# Substitutions in a nanobody directed at RelE

The target is the bacterial addiction module toxin RelE: MKVIIKTTKAYEKSIEKLLSEHGRNEMENQIAVDPLNWPVIRGTGGIRKARFSRESIGKRGGGRVCYLYLTIYETIYFLSAYAKNDKEDLSEQDKKKMRKLVEQILEAIGGE

The starting nanobody, numbered sequentially along its chain: EVQLVESGGGLVQAGGSLRLSCVASGIEEESLIMAWYRQPPGNERDWVATIASGITRYADSVKGRFTVSRDNAKNTLYLQMNSLEPEDTATYYCWDNSYDIWGQGTLVTVSS

Predicted structure:
């Protein structure tokens, strides 16, 4: 099974600060092997949060990545990433923004 | 645990109408992508309709006759089926994209 990977500009900016190119590829591939493995974040319309290690770049704290898996299109959208130490929990405003982003993605796909 | 339960199937005369319901339980948040499929007797499961956020799409064979909608407050997906034909006879299944789960199905029989 081959999963398509897509990203947002916000994710691209964040992930380059959090992982090396190799570490990023490993993390993205690990998620792509089982995209349903990580739990859905309540209130986001299906966005999932995965954890990853940052030890490969000399950081002790782990990171978090938020992604949307569209099963019907076998596509993962990586939406945002952050260091564990920089952000505790997603706020209700964060979740609302994430939900709006999901709706925008779906509208772009469905409108075409 | 997330579950989908379909209801509303039954026997109807050609030209008649039915409304199917699919109640999602085990989650409090609305799912953004859900779909209806049907499996005619002795045949494969066919796509019928999808709702993605506010966007609906339909198989050609049901356009203009079927309407998918949902009530987010009740976590319920609906399929309004009008102008039913004997060829619409099938077990109808609800599907959720985020969890990749199916309901048990509800049988619709359309008699001549």
């Amino acid at each position: 099974m081959k999963v398509i990977i897509k990203t947002t500009k916000a994710y691209e900016k964040s992930i380059e600060k959090l992982l090396s190119e190799h570490g990023r590829n490993e993390m993205e591939n690990q998620i792509a092997v089982d995209p349903l493995n990580w739990p859905v974040i309540r209130g986001t319309g299906g966005i999932r949060k995965a954890r990853f290690s940052r030890e490969s770049i000399g950081k002790r704290g782990g990171g978090r990545v938020c992604y949307l898996y569209l099963t019907i299109y076998e596509t993962i959208y990586f939406l945002s990433a952050y260091a564990k130490n920089d952000k505790e929990d997603l706020s209700e405003q964060d979740k609302k923004k994430m939900r709006k982003l999901v709706e925008q993605i779906l509208e772009a796909i469905g409108g075409e | 645990e997330v579950q989908l339960v379909e209801s509303g199937g039954g026997l109807v005369q050609a030209g008649g109408s039915l409304r199917l319901s699919c109640v999602a339980s085990g989650i409090e948040e609305e799912s953004l992508i859900m779909a209806w499929y049907r499996q005619p007797p002795g045949n494969e499961r066919d796509w019928v309709a999808t709702i993605a956020s506010g966007i609906t799409r339909y198989a050609d064979s049901v356009k203009g006759r079927f309407t998918v909608s949902r009530d987010n407050a009740k976590n319920t997906l609906y399929l309004q089926m009008n102008s039913l034909e004997p060829e619409d006879t099938a077990t109808y299944y609800c599907w959720d994209n985020s969890y990749d789960i199916w309901g048990q199905g509800t049988l619709v029989t359309v008699s001549s």

Every structure and every effect on binding here is a computational judgment from a modelled interface, with nothing measured.

## I55N

The binder's I55, in CDR2, rests against the target's helical residues E107 and G110. Should I55N be considered a gain-of-binding mutant?

No, predicted binding is neutral. Asparagine only grazes RelE's L106, E107 and G110, while the binder's E29 gains a salt bridge to the target's R99, which may compensate. The starting sequence remains the working design.

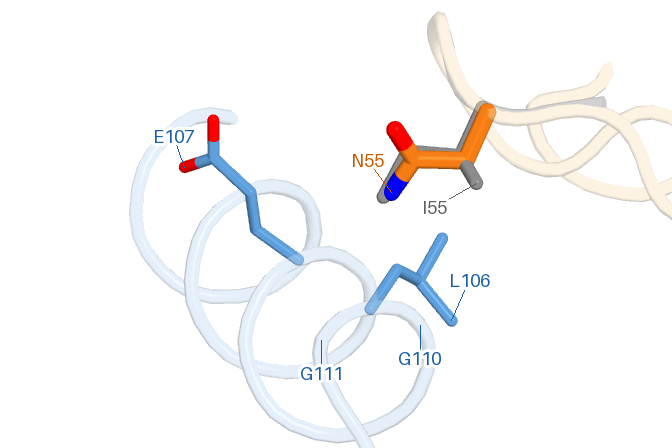
I55N beside RelE's L106, E107 and G110, with the old side chain gray, the new one orange and target residues blue. In every panel, a dashed line is a polar contact in that particular model; the description keeps to bonds found in a majority of the models.

## N97L

In CDR3, N97 packs against the target's L70 and T71 and hydrogen-bonds to the backbone of Y69, T71 and I72. Does N97L make the association less stable?

Yes, it is predicted to be less stable, and the mutant is dropped. No reliable pose emerges. Leucine is close to asparagine in size but has no amide, so the likely cost is those hydrogen bonds.

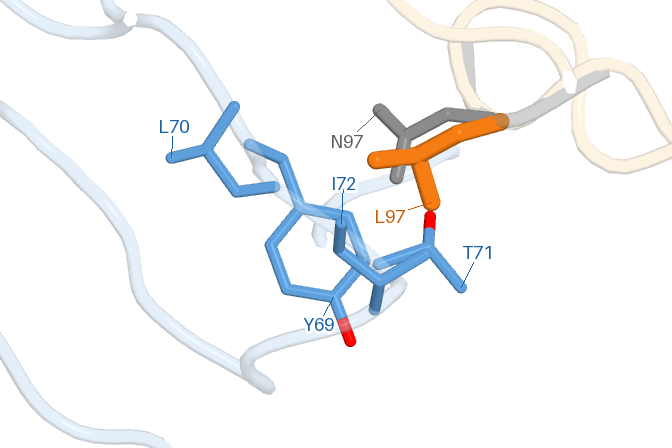
N97L laid onto the earlier pose, near RelE's Y69, L70, T71 and I72.

## L32E and A52K

L32, in CDR1, lies against the target's G45, R99, V102 and L106, and A52, in CDR2, also touches L106. True or false: with L32E and A52K, the nanobody no longer binds as well as the working design.

True, it is expected to bind less well, and neither substitution stays. Its placement is uncertain. Burying charges against a largely hydrophobic helix face is probably costly, though either change could be responsible.

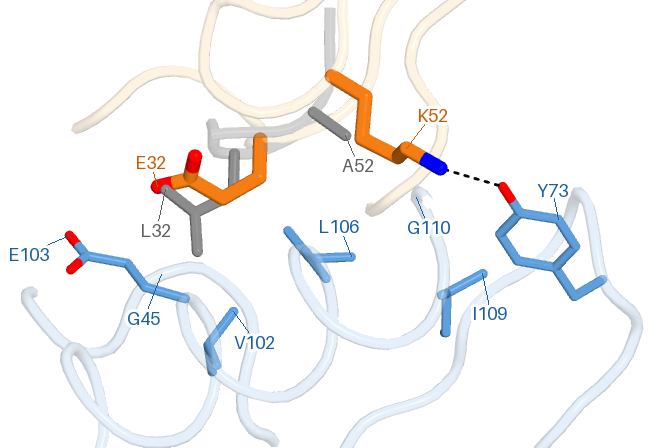
L32E and A52K with RelE's G45, V102, E103 and L106.

## S98G

S98, in CDR3, hydrogen-bonds through its backbone to the target's R48. Is S98G predicted to strengthen or weaken binding?

Neither; predicted binding stays about the same, as does the working design. The binder shifts, leaving glycine in faint contact with RelE's V40, G45 and G46, while CDR1 trades a bond to G43 for bonds to R99. The serine side chain seems to add little.

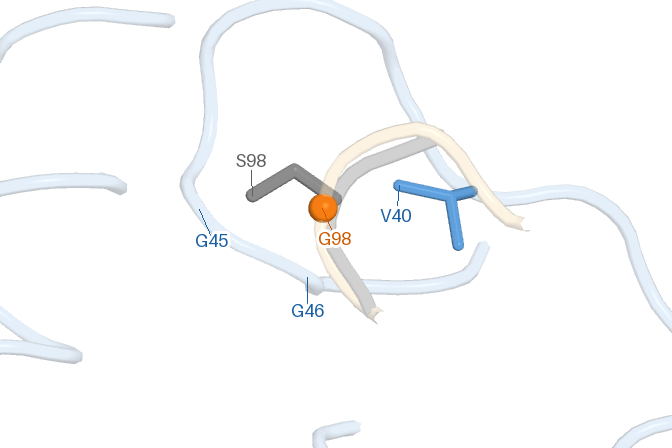
S98G near RelE's V40, G45 and G46, with the old binder laid onto the new pose.

## I33A

The CDR1 residue I33 packs against the target's L106. Would I33A hurt how this binder sticks?

Yes, it is predicted to hurt, so isoleucine stays. The mutant has no dependable pose. Alanine is presumably too short to cover L106, leaving a gap in the hydrophobic contact.

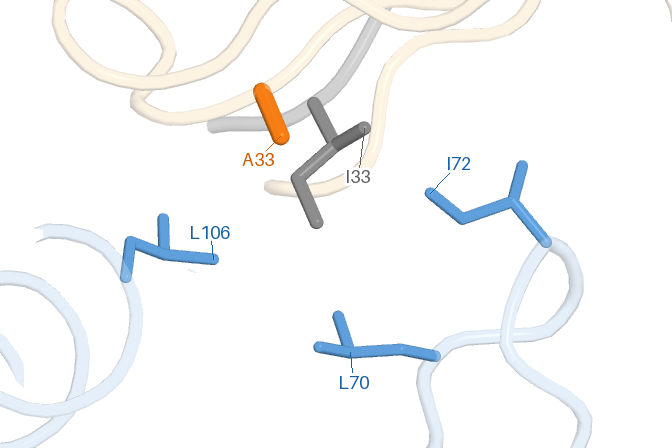
I33A with RelE's L70, I72 and L106.

## N97S

The binder's N97 hydrogen-bonds to the target's backbone at Y69, T71 and I72. Should N97S count as a gain-of-binding mutant?

No, it loses binding in the prediction and is set aside. Again no trustworthy pose is found. Serine is polar, but its short hydroxyl probably cannot replace an amide that both donates and accepts hydrogen bonds.

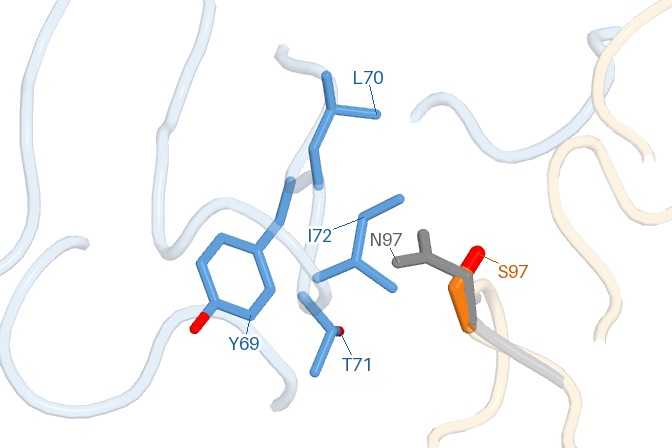
N97S laid onto the earlier pose, beside RelE's Y69, L70, T71 and I72.

## D100E

D100, in CDR3, sits against the target's L36 and T71. Does D100E make the association less stable?

Yes, the modelled association is less stable, and aspartate is retained. The binding geometry is unresolved. Since the charge is unchanged, the extra methylene may simply fit poorly.

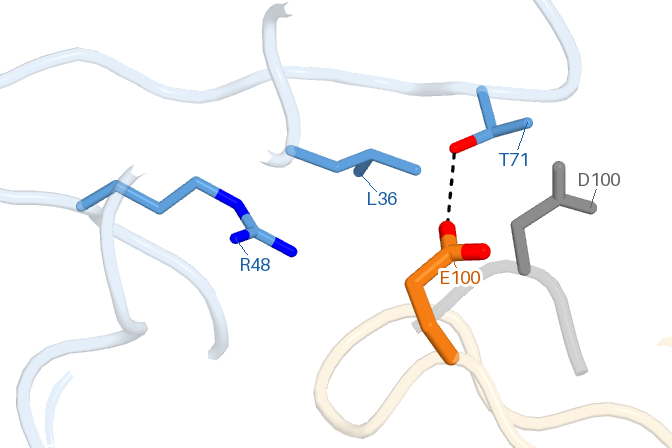
D100E with RelE's L36, R48 and T71.

## E29Q

E29, in CDR1, packs against the target's loop residues R42 and G43 and hydrogen-bonds to the G43 backbone. True or false: with E29Q, the nanobody no longer binds as well as the working design.

False; it is predicted to bind better, and this mutant becomes the working design. Q29 still touches G43, and its backbone now hydrogen-bonds to RelE's R99. That link may help, but the contacts do not explain why losing an acid near two arginines is favorable.

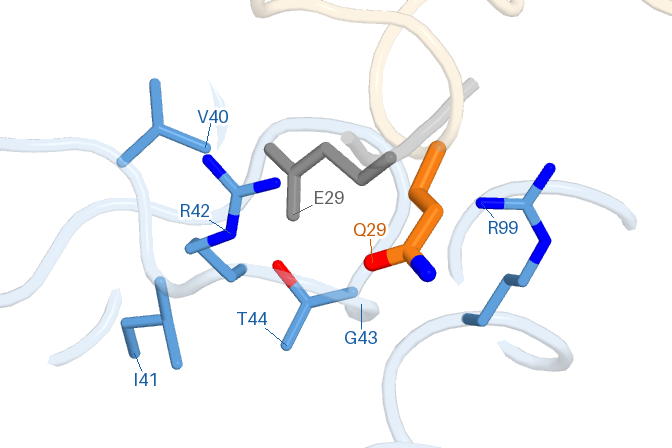
E29Q with RelE's R42, G43 and R99.

## E30W and R57T

In the working design, CDR1's E30 lies against the target's V40 and R42, while CDR2's R57 brushes Y73, I109 and G110. Are E30W and R57T together predicted to strengthen or weaken binding?

They are predicted to weaken it, and both are discarded. W30 only skims RelE's R99, and T57 makes no consistent contact. The bulky ring may suit this basic region less than an acid does, but the two effects cannot be separated.

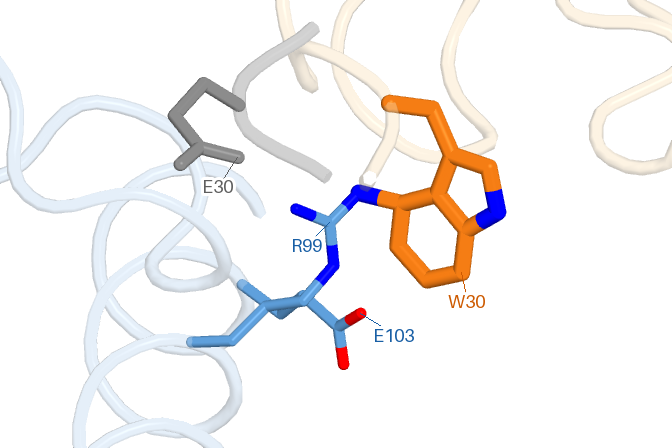
E30W near RelE's R99 and E103, with the old binder laid onto the new pose.

## N97Y

The binder's N97 still packs against the target's L70 and T71 and bonds to the backbone of T71 and I72. Would N97Y hurt binding?

Yes, it is predicted to hurt badly, so asparagine stays. No convincing pose forms. Leucine, serine and tyrosine all fall short, suggesting that this arrangement needs asparagine's combination of length and hydrogen bonding.

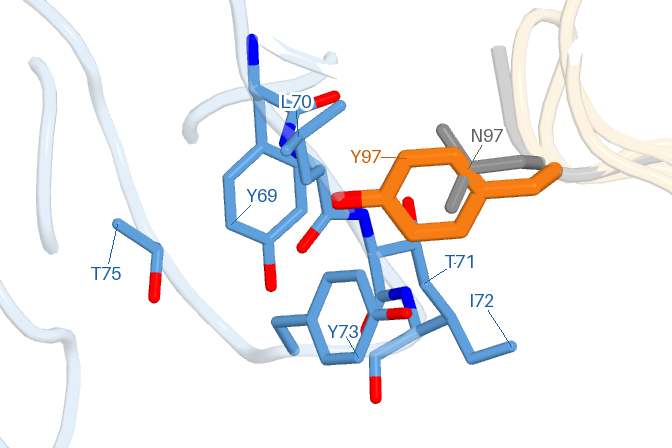
N97Y laid onto the earlier pose, with RelE's Y69, L70, T71, I72 and Y73.

## S53L and S98D

S53, in CDR2, has no lasting target contact, and S98 makes its backbone hydrogen bond to RelE's R48. Should S53L with S98D be considered a gain-of-binding mutant?

Yes, it gains predicted binding and becomes the working design. L53 packs against the target's L106, while D98 touches G45 and forms a salt bridge with R99. The binder repositions, and its W95 leaves RelE's T71 and I72. Both new side chains complement their partners, so either or both may drive the gain.

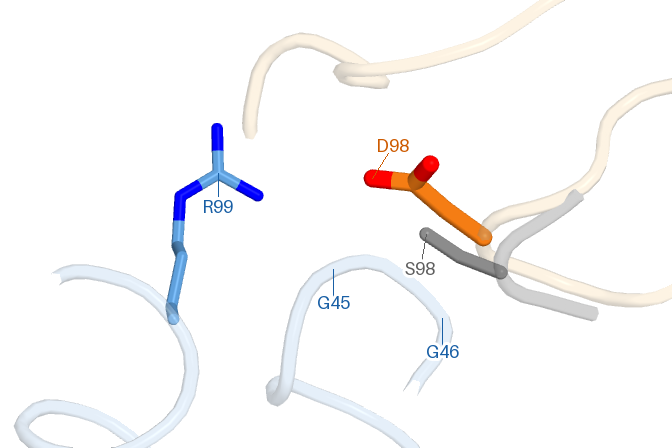
S98D with RelE's G45, G46 and R99, with the old binder laid onto the new pose.

## D98E

The binder's D98 now touches the target's G45 and pairs with R99. Does D98E make the association less stable?

Yes, computed stability falls, and D98 is kept. E98 preserves both interactions and adds a hydrogen bond to RelE's G43 backbone, while the binder's W95 loses touch with L36. The contacts give no clear explanation, though the longer acid may fit less comfortably.

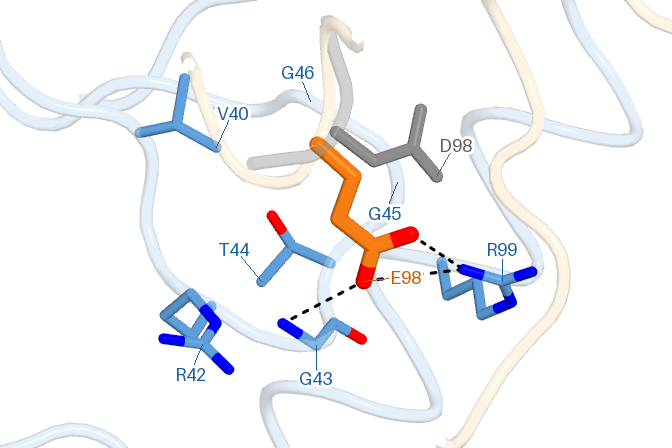
D98E with RelE's G43, G45 and R99.

## E30M, L53F and I55S

E30 bonds through its backbone to the target's R99, L53 packs against L106, and I55 covers I109 and G110. True or false: with E30M, L53F and I55S, the nanobody no longer binds as well as the working design.

True, it is predicted to bind less well, and none of the three is adopted. In a shifted pose, M30 has no stable contact, F53 spreads across RelE's E103, L106 and E107, and S55 just reaches L106 and G110. Losses at 30 and 55 may outweigh the ring's broader contact, but no single substitution can be blamed.

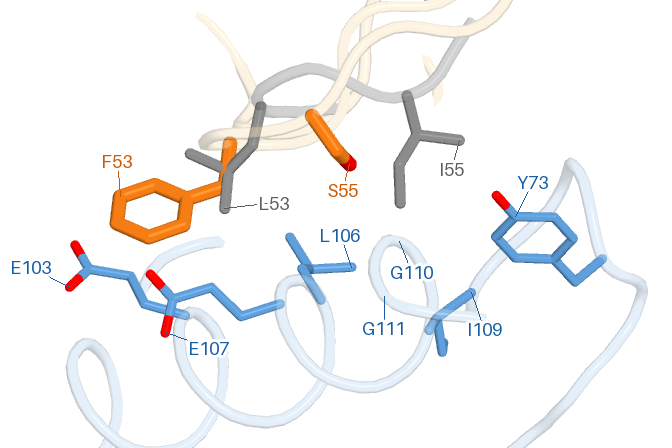
L53F and I55S with RelE's E103, L106, E107, I109 and G110.

## Q29E, T56I and R57K

Q29 packs against the target's R99. In CDR2, T56 makes no steady contact, while R57 touches RelE's I72 and hydrogen-bonds to its backbone. Are Q29E, T56I and R57K predicted to strengthen or weaken binding?

They are predicted to strengthen it, and all three enter the working design. E29 adds a salt bridge to R99, K57 lies against I72 and Y73, and I56 stays clear of the target. The binder's L53 also gains contact with E103, and I55 with Y73. Credit cannot be divided, but restoring glutamate plausibly suits this pose, where position 29 faces R99.

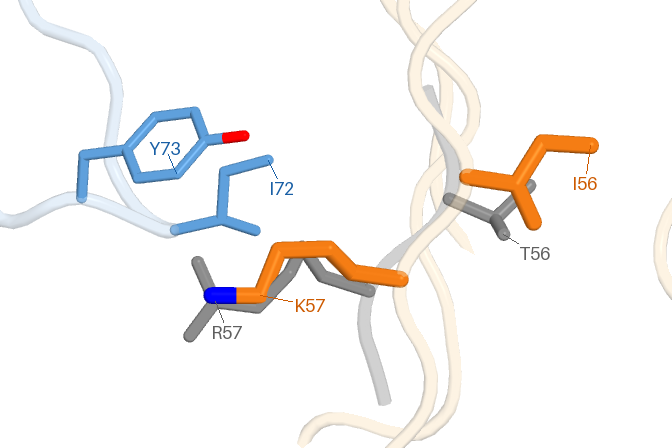
R57K and T56I with RelE's I72 and Y73.

## L53E, N97D and D98Y

L53 packs against the target's E103 and L106, N97 now only grazes V40, G45 and G46, and D98 touches G45 and pairs with R99. Would L53E, N97D and D98Y hurt binding?

Yes, they are predicted to hurt greatly, and the mutant is rejected. The pose changes: E53 pairs with RelE's R99 but sits near the like-charged E103, D97 bonds to the backbone of T71 and I72, and Y98 bonds to G45 and R48. CDR1 loses contacts with R99 and V102. Charge repulsion and the missing D98 salt bridge may both contribute.

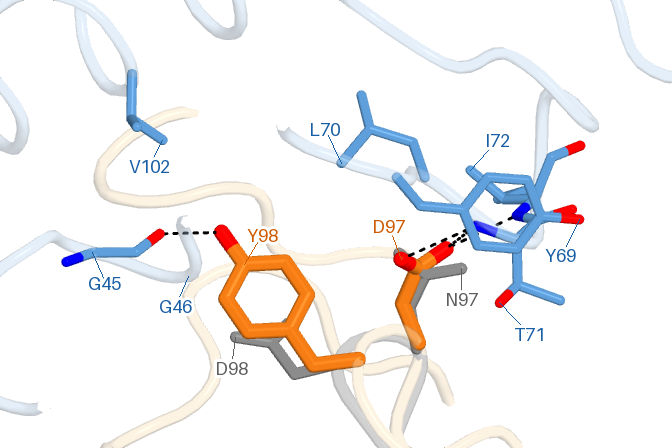
D98Y and N97D near RelE's G45, G46, L70, T71 and I72, with the old binder laid onto the new pose.

## D98T

The binder's D98 lies against the target's G45 and is salt-bridged to R99. Should D98T be considered a gain-of-binding mutant?

No, it suffers a large predicted loss, and aspartate stays. T98 touches RelE's G46 and hydrogen-bonds to G45 and R48. The binder moves, and its E29 and E30 also lose their bonds to R99. One substitution undoes all three links, suggesting that a short acid at 98 anchors this pose.

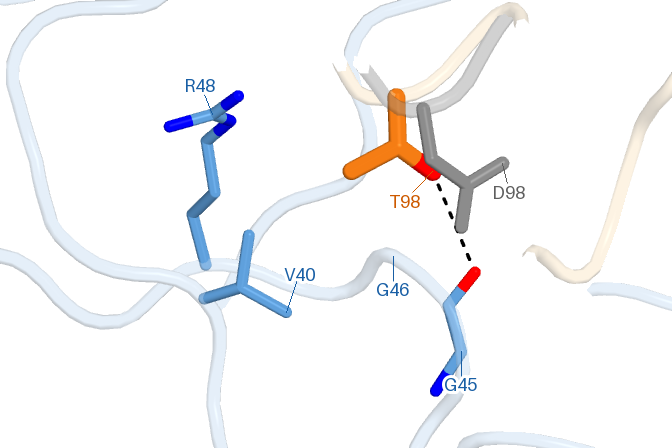
D98T with RelE's V40, G45, G46 and R48, with the old binder laid onto the new pose.

## The resulting design and what RelE asks of a binder

The best design overall carries S53L, T56I, R57K and S98D, with position 29 back at glutamate: EVQLVESGGGLVQAGGSLRLSCVASGIEEESLIMAWYRQPPGNERDWVATIALGIIKYADSVKGRFTVSRDNAKNTLYLQMNSLEPEDTATYYCWDNDYDIWGQGTLVTVSS

It is predicted to bind far better than the start, with moderate confidence in the modelled interface.

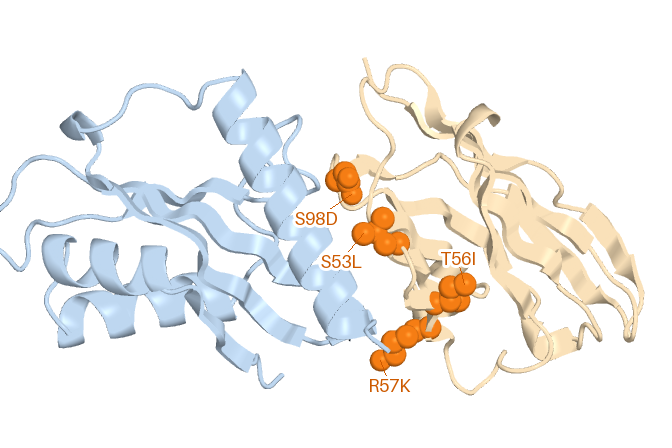
The final complex, with RelE pale blue, the nanobody pale orange and side chains that differ from the start as orange spheres.

The predictions favor surrounding RelE's R99 with salt bridges from the binder's E29 and D98 and a backbone hydrogen bond from E30. Position 98 has the clearest preference, since both a longer acid and neutral threonine do worse than aspartate.

They also favor hydrophobic cover for the target helix from V102 to G110, supplied by the binder's L32, I33, A52, L53 and I55. Nearby, the binder's W47, T50 and K57 meet RelE's I72. In CDR3, Y99 rests on the target's R42 and D100 pairs with R48.

The predictions argue against shrinking I33 or lengthening D100 and, less conclusively, against charges at binder positions 32, 52 and 53. Asparagine is the safest choice at 97, though that evidence comes mainly from the earlier pose. What a position needs can change when the binder shifts.